# A nanobody against a DprA winged helix domain from Nitrospira

## The target surface

The binder covered a mostly helical surface of the target, a DprA winged helix domain-containing protein from Nitrospira. Leucines formed a hydrophobic patch there, bordered by polar and charged side chains and a proline-containing loop. All structures and binding outcomes described here came from computational prediction, and none was measured.

Target sequence, possibly a single domain of the protein: MVHPSISPTSEGLILDLLGLRNSLTLEQVVTLLPELSWNQVFKTVDELSRRGEIILLRRGFEYEIERMSSKARVLACAG

Starting nanobody (VHH) sequence: QVQLQESGGGLVQAGGSLRLSCAASEHLSSDSSLGWFRQAPGKEREFVAAIIWITDRTYYADSVKGRFTISRDNAKRTQYLQMSSLKPEDTAVYYCAAGLKIKPVRREENYDYWGQGTQVTVSS

Predicted complex (target, then binder):
């Protein structure tokens, strides 16, 4: 049997942060989740953005992320 | 202008416990980091512990991990450092600090406001 895993994924951790604050820079994400490397953060953000779960914005030399609106995500899933 | 006031320092025997408090003169935003640093005579000031308001995540220096606990009470605008299993090498002036932006918590230059410090002395 598989014990219910409360193994926070990189995706789950980043989406949880965006539930607490609408937008974050990647530097802030790394600061808030020191268990994730920069490479893990970049990879995860890229994957979430490609799937439309977050919005990746460039501001000068920084990247910011925002969670896609709840209404938009629900509509996309329902088809 | 935020003012921070520490209290709770004093003399304690090795193995004992002590709780430091730090009260802020006004509410801080959810972007704030609340931290503790310490400085022993003849040494550089070093990071002890921090808590980030928005996540409630806590961070500790390796030397205090498992022995010290940082917490906060937003209603009272106060943060606490509960120190247990104290050792003579914990003897230092302890400073509370507040940073207004989400930045790496272990670097003292990321904190904008500082208390005056409170002496903690651990006798053997």
């Amino acid at each position: 049997m598989v014990h219910p895993s409360i193994s926070p994924t990189s995706e789950g951790l980043i989406l949880d942060l965006l539930g607490l604050r609408n937008s974050l820079t990647l530097e802030q994400v790394v600061t808030l989740l020191p268990e994730l490397s920069w490479n893990q953060v970049f990879k995860t953000v890229d994957e979430l953005s490609r799937r439309g779960e977050i919005i990746l914005l460039r501001r000068g030399f920084e990247y910011e992320i925002e969670r896609m609106s709840s209404k938009a995500r629900v509509l996309a899933c329902a088809g | 202008q935020v003012q921070l006031q520490e209290s709770g320092g004093g003399l304690v025997q090795a193995g004992g416990s002590l709780r430091l408090s730090c009260a802020a003169s006004e509410h801080l935003s959810s972007d704030s980091s609340l931290g503790w640093f310490r400085q022993a005579p003849g040494k550089e000031r070093e990071f002890v512990a921090a808590i980030i308001w928005i996540t409630d995540r806590t961070y500790y220096a390796d030397s205090v991990k498992g022995r010290f606990t940082i917490s906060r009470d937003n209603a009272k605008r106060t943060q606490y450092l509960q120190m247990s299993s104290l050792k003579p090498e914990d003897t230092a002036v302890y400073y509370c600090a507040a940073g207004l932006k989400i930045k790496p918590v272990r670097r003292e230059e990321n904190y904008d406001y500082w208390g005056q410090g409170t002496q903690v002395t651990v006798s053997s």

Residues are numbered sequentially along each chain, without an antibody numbering scheme. The target's helices supplied L13, L17, L20, E27, Q28, T31 and L32 to the site, a strand supplied L24, and loops supplied R21, L33, P34 and E35.

In the starting binder, D31 in CDR1 formed a salt bridge with target R21. In CDR2, I52 rested on target L32, I54 on target L20 and R21, and Y59 on target P34, while R57 paired with target E35. I102 in CDR3 lay across target Q28, T31 and L32. Each round made replacements in the running best, initially this design, and was compared with it.

## CDR3, CDR1 and the contact with target E35

In round 1, the CDR3 replacements G99R and K103S were predicted to impair binding. Binder G99 had made no lasting contact, K103 had only grazed target T31, and the variant could not be placed reliably on the target. Losing a flexible glycine may have altered the loop, but the contacts did not identify a cause, and both replacements were dropped.

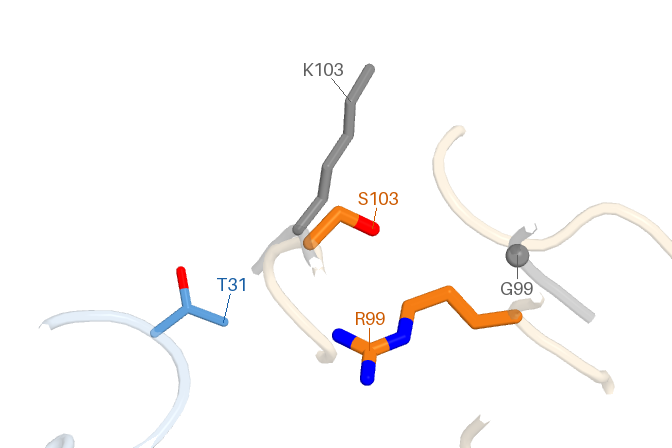
Binder replacements K103S and G99R near target T31, with old side chains in gray, new ones in orange and target residues in blue. Each close-up shows one of several predicted models, with close polar atoms joined by dashes; the description keeps to bonds found in a majority of the models.

Round 2 tested S30A in CDR1, which scored about level with the running best. The serine had no stable partner on the target, so its hydroxyl apparently mattered little in this design, although the alanine variant's position was uncertain. The serine was retained.

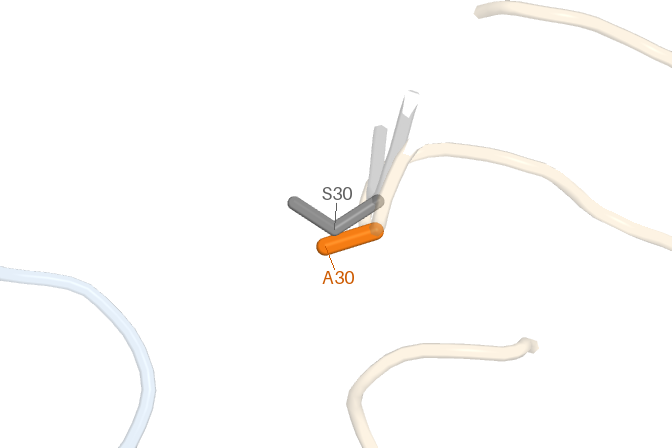
Binder replacement S30A, with no target residue near enough to be drawn.

R57I in CDR2 scored below the running best in round 3. The arginine had formed a salt bridge with target E35, which a short, uncharged isoleucine cannot reproduce. No dependable binding arrangement emerged, but the missing charge pair was a likely cause, and R57 stayed.

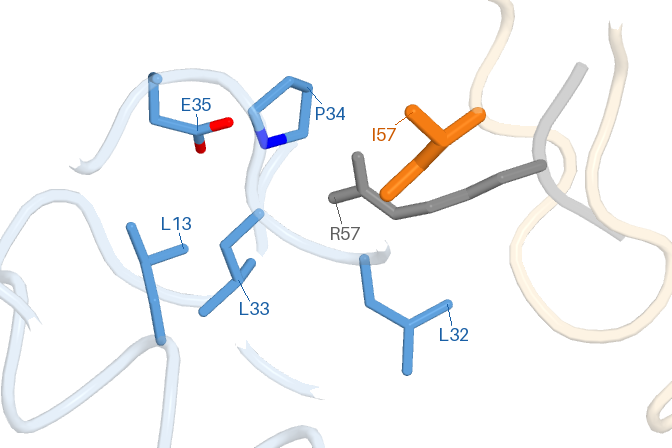
Binder replacement R57I beside target L13, L32, L33, P34 and E35.

The CDR3 replacement E108P, in round 4, left predicted binding essentially unchanged. The glutamate had not engaged the target consistently, so no lasting contact was at stake. The variant's placement was unresolved, and the starting design remained the running best.

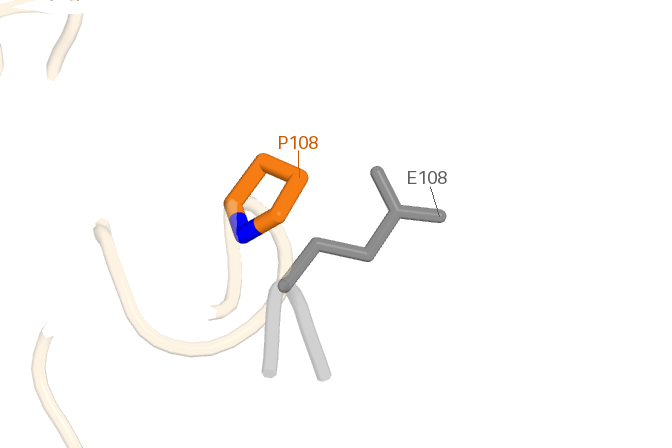
Binder replacement E108P, too far from the target for any of its residues to be drawn.

## CDR2 and the target's leucine patch

Round 5 introduced I52T in CDR2 and scored about the same as the running best. Threonine keeps the branched shape of isoleucine but is smaller and more polar, offering less hydrophobic surface to target L32. The prediction did not settle where this variant sat, and the replacement was not adopted in this round.

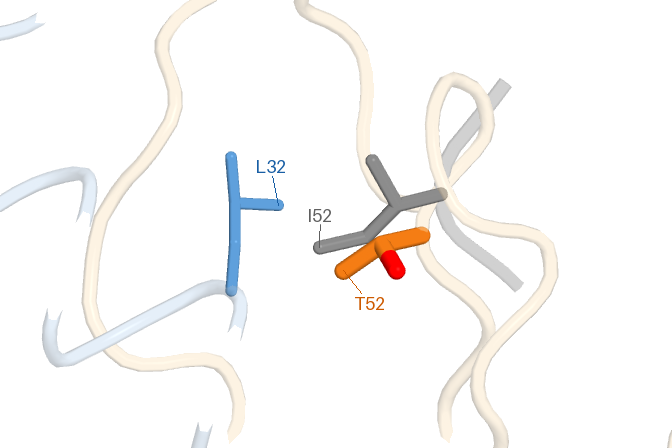
Binder replacement I52T next to target L32.

In round 6, W53L and I54L in CDR2 were together predicted to improve binding. Neither tryptophan nor leucine at binder position 53 held a contact with the target. At position 54, isoleucine had lain against target L20 and R21, whereas leucine lay against L20 only. The contacts therefore did not explain the gain, which may have come from a better-fitting loop shape. Both replacements were carried forward.

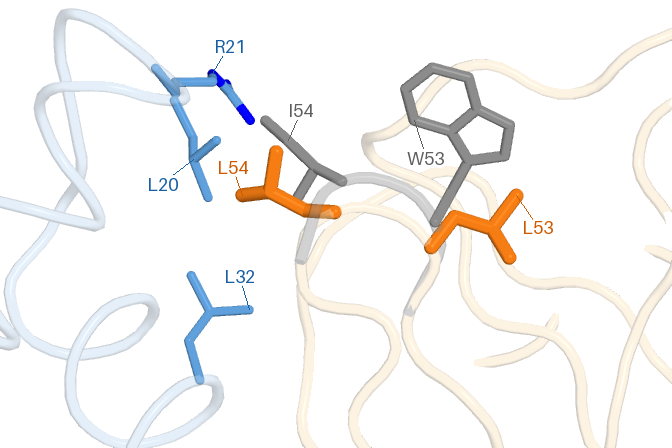
Binder replacements I54L and W53L with target L20, R21 and L32.

The CDR2 pair T55L and R57Y scored far below the new running best in round 7, and the variant had no reliable placement. Binder T55 had lightly brushed target L17 and L32, where a larger leucine may not have fitted. Tyrosine also lacked the charge with which R57 had paired with target E35. Either change could have contributed, and neither was kept.

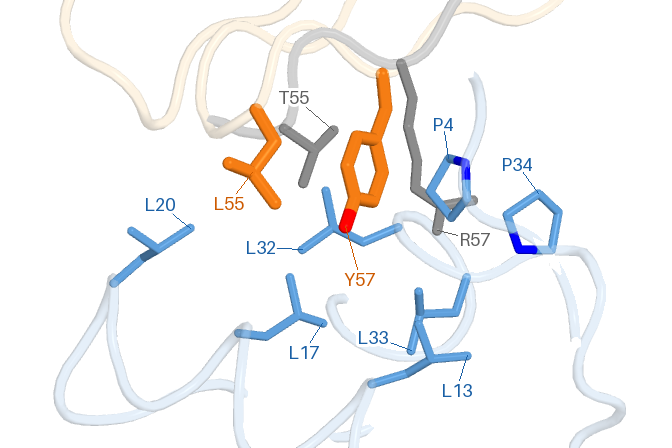
Binder replacements R57Y and T55L among target L13, L17, L20, L32, L33 and P34.

Round 8 returned to I52T, which this time was predicted to improve binding. The isoleucine's contact with target L32 disappeared, and threonine made no persistent contact in its place, so direct interactions did not account for the result. Since the same replacement had been neutral in round 5, the smaller residue may have suited the loop only once it contained L53 and L54. T52 joined the running best.

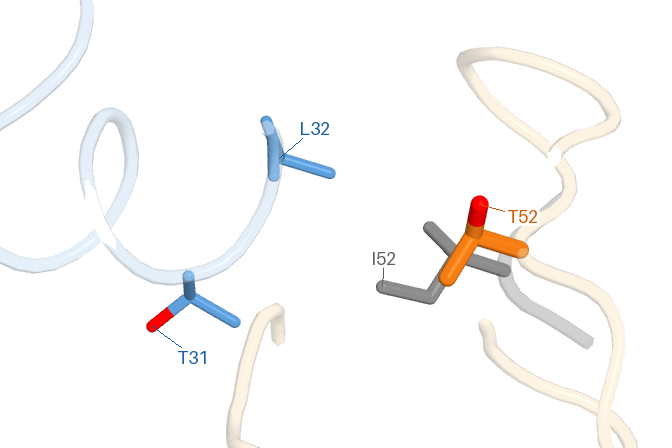
Binder replacement I52T near target T31 and L32.

T55F, tested in round 9, was predicted to impair binding severely. The threonine had sat at the fringe of target L17, L20 and L32. A phenyl ring might seem well matched to those leucines, yet the variant could not be positioned with confidence. This single replacement suggested that there was little room at position 55, and the threonine stayed.

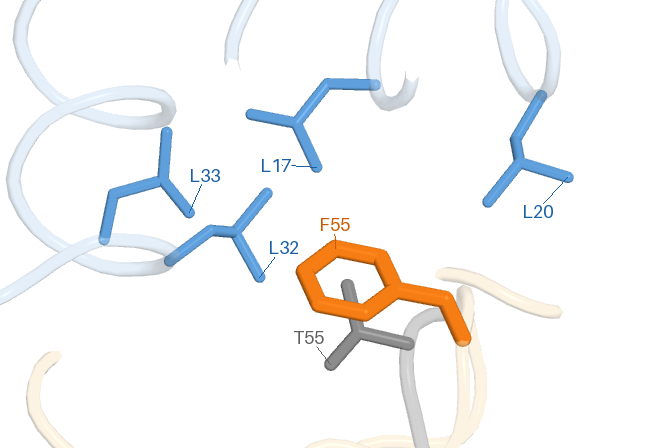
Binder replacement T55F facing target L17, L20, L32 and L33.

In round 10, L54M with T55R scored far below the running best. Binder L54 by then rested on target L20 and R21, with T55 still skimming the leucine patch. Methionine is hydrophobic but more flexible than leucine, and arginine brought a long, charged side chain to a nonpolar spot. The arginine was a plausible culprit given round 9, but the variant's placement was uncertain and the two effects were not separated. Both were discarded.

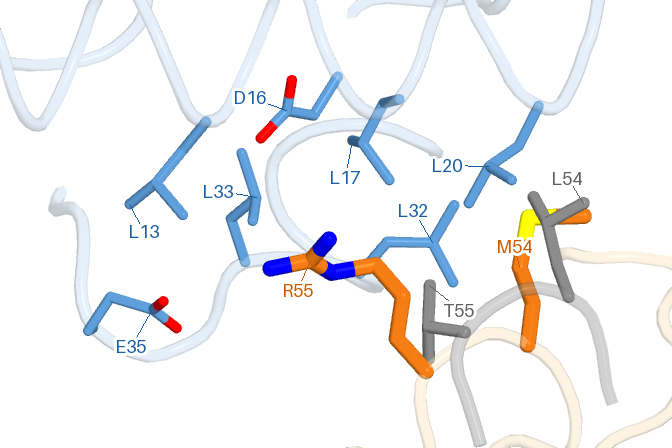
Binder replacements T55R and L54M with target L13, D16, L17, L20, L32, L33 and E35.

## Contacts around target T31 and P34

Round 11 combined I102L and K103S in CDR3 and was predicted to weaken binding greatly. Binder I102 had covered target Q28, T31 and L32, while K103 had met T31 only lightly. Leucine matches isoleucine in size but branches differently, which may have spoiled that fit. However, K103S had also been part of the loss in round 1, and no credible arrangement was found to distinguish the two. The running best was unchanged.

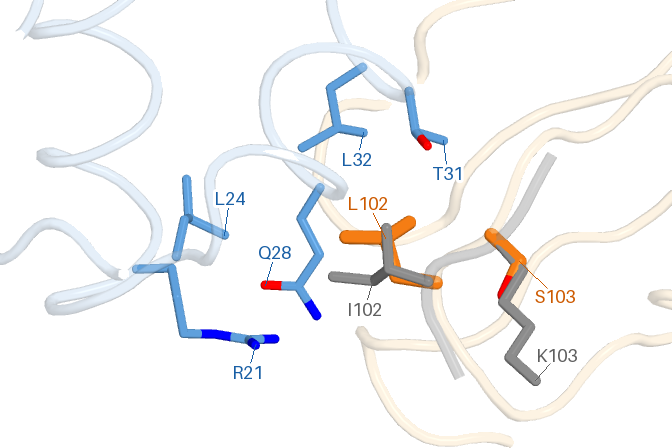
Binder replacements I102L and K103S against target R21, L24, Q28, T31 and L32.

D31G in CDR1 and I102N in CDR3 scored far below the running best in round 12. Glycine removed the carboxylate that had paired with target R21, and asparagine put a polar amide where isoleucine had covered target Q28, T31 and L32. Disturbing both contacts at once probably explained why the variant found no clear position on the target. Neither replacement was retained.

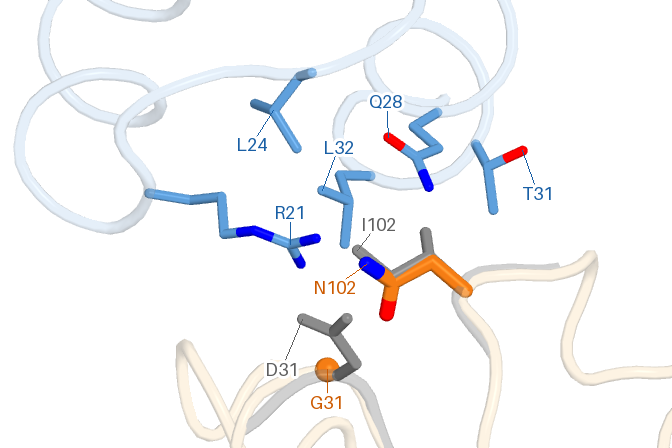
Binder replacements I102N and D31G near target R21, L24, Q28, T31 and L32, with the variant laid onto the earlier design's pose.

In round 13, the CDR2 replacements R57L and Y59R were predicted to impair binding. Binder L57 leaned on target P34 but gave up the salt bridge with target E35. Binder Y59 had by then only skimmed target T31, L32 and P34, whereas R59 hydrogen-bonded to the T31 backbone and lay against P34. These new contacts seemingly did not make up for the lost charge pair, consistent with round 3, and the pair was rejected.

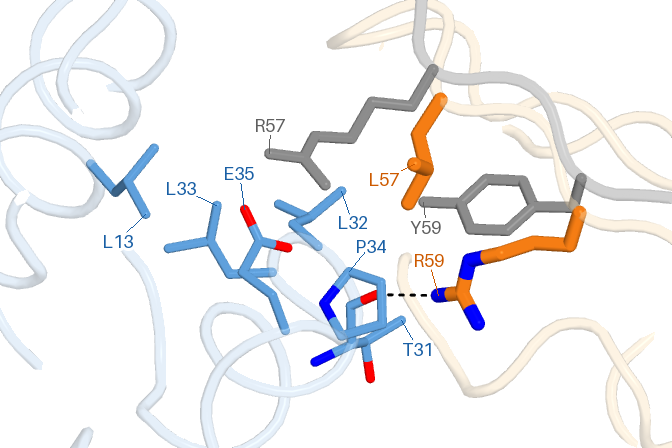
Binder replacements R57L and Y59R beside target L13, T31, L32, L33, P34 and E35.

Round 14 paired Y59L in CDR2 with E108P in CDR3 and scored far above the running best. Binder L59 kept only a light touch on target P34, and P108, like the glutamate before it, made no lasting contact. The new interactions appeared elsewhere: binder S30 hydrogen-bonded to target R21, L54 reached target L32, and T55 hydrogen-bonded to the L32 backbone. A smaller residue at position 59 may have let the binder settle more closely, and proline may have stiffened CDR3. E108P had been neutral alone, but in a different background, so neither replacement could be given sole credit. Both were carried forward.

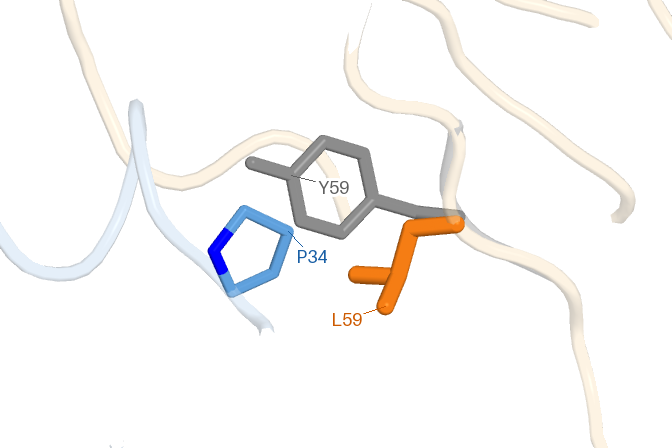
Binder replacement Y59L near target P34, with the old binder laid onto the new pose.

## Contacts around target L20, R21 and L32

S30V in CDR1 with L54F in CDR2 was predicted to impair binding sharply in round 15. Valine could not keep the serine's hydrogen bond to target R21 and merely grazed that residue. Phenylalanine added target L17 to the L20, R21 and L32 contacts of leucine, and binder L59 came to rest on target P34. However, binder T55 lost its hydrogen bond to the target L32 backbone, R57 left target P34, and P104 left target E27. The wider hydrophobic contact apparently came with a poorer overall fit, and the variant was set aside.

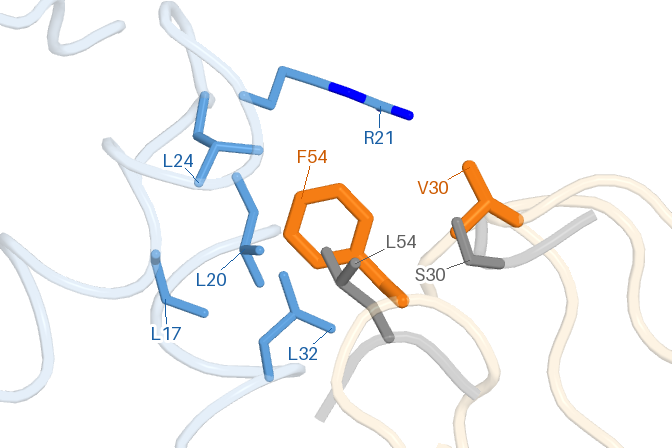
Binder replacements L54F and S30V with target L17, L20, R21, L24 and L32.

In round 16, S30D and L54I also scored far below the running best. Aspartate might have been expected to pair with target R21, but it made no stable contact, and the serine's hydrogen bond was lost. Isoleucine met the same target residues as leucine: L20, R21 and L32. Even so, binder T55 again lost its backbone hydrogen bond, and P104 lost contact with target E27. Small differences in side-chain shape may thus have shifted the binder, though the responsible replacement was not isolated. S30 and L54 were kept.

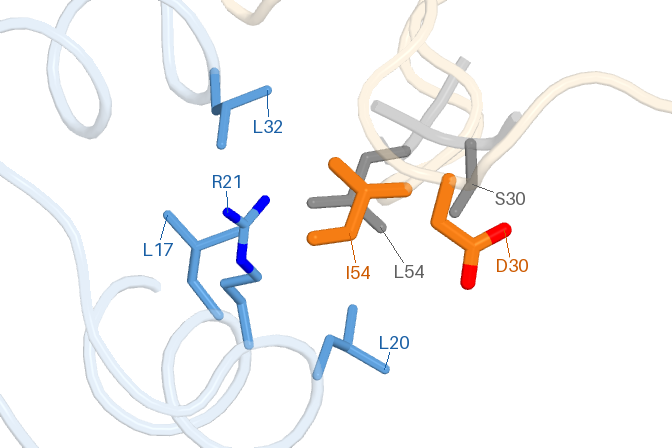
Binder replacements L54I and S30D with target L17, L20, R21 and L32.

Round 17 tested T55Y in CDR2, which was predicted to cause a large loss of binding. The threonine had both rested on target L32 and hydrogen-bonded to its backbone, while the tyrosine variant could not be placed reliably. Tyrosine also carries a hydroxyl, but at the end of a bulky ring that probably did not fit, in keeping with every other enlargement tried here. T55 was retained.

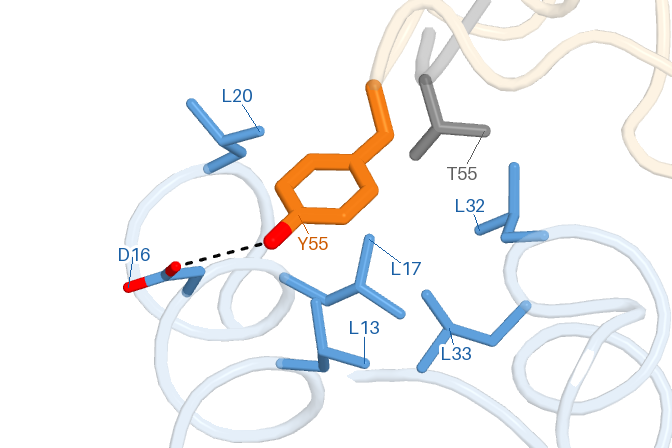
Binder replacement T55Y among target L13, D16, L17, L20, L32 and L33.

## The resulting interface

The best design overall came from round 14 and carried I52T, W53L, I54L, Y59L and E108P. It scored far above the starting design, and its interface was predicted with moderate confidence. In this complex, binder T52 was in contact with target L32, which it had not been when first adopted.

Final nanobody sequence: QVQLQESGGGLVQAGGSLRLSCAASEHLSSDSSLGWFRQAPGKEREFVAAITLLTDRTLYADSVKGRFTISRDNAKRTQYLQMSSLKPEDTAVYYCAAGLKIKPVRRPENYDYWGQGTQVTVSS

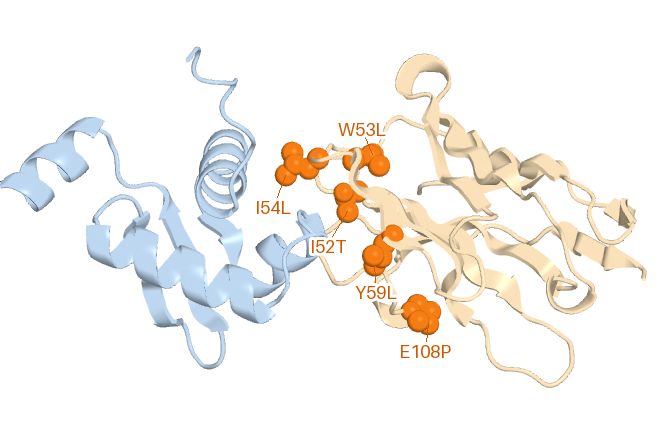
The whole final complex, with the target in pale blue, the binder in pale orange and side chains that differ from the start as orange spheres.

## What the target wants from a binder

The predictions favored a close, compact fit around target L32, which was met by binder T52, L54, T55 and I102. Position 55 had the clearest requirement: a small threonine able to hydrogen-bond to the target backbone. Leucine was preferred at position 54, over target L20, R21 and L32, and isoleucine at position 102, over target Q28, T31 and L32, although both were tested only in paired replacements.

Around that core, the predictions favored complementary polar partners. Binder R57 supplied a positive charge for target E35, while D31 and S30 offered target R21 a carboxylate and a hydroxyl. Binder P104 added a contact with target E27. Leucines at 53 and 59 and proline at 108 accompanied predicted gains despite little or no direct contact.

The changes to avoid, on these predictions, were bulkier side chains at position 55 and loss of the arginine at 57. Paired replacements that disturbed S30, D31, I102 or K103 also fared poorly. Extra hydrophobic contact was not favored when it came at the expense of the hydrogen bonds and salt bridges around the leucine patch.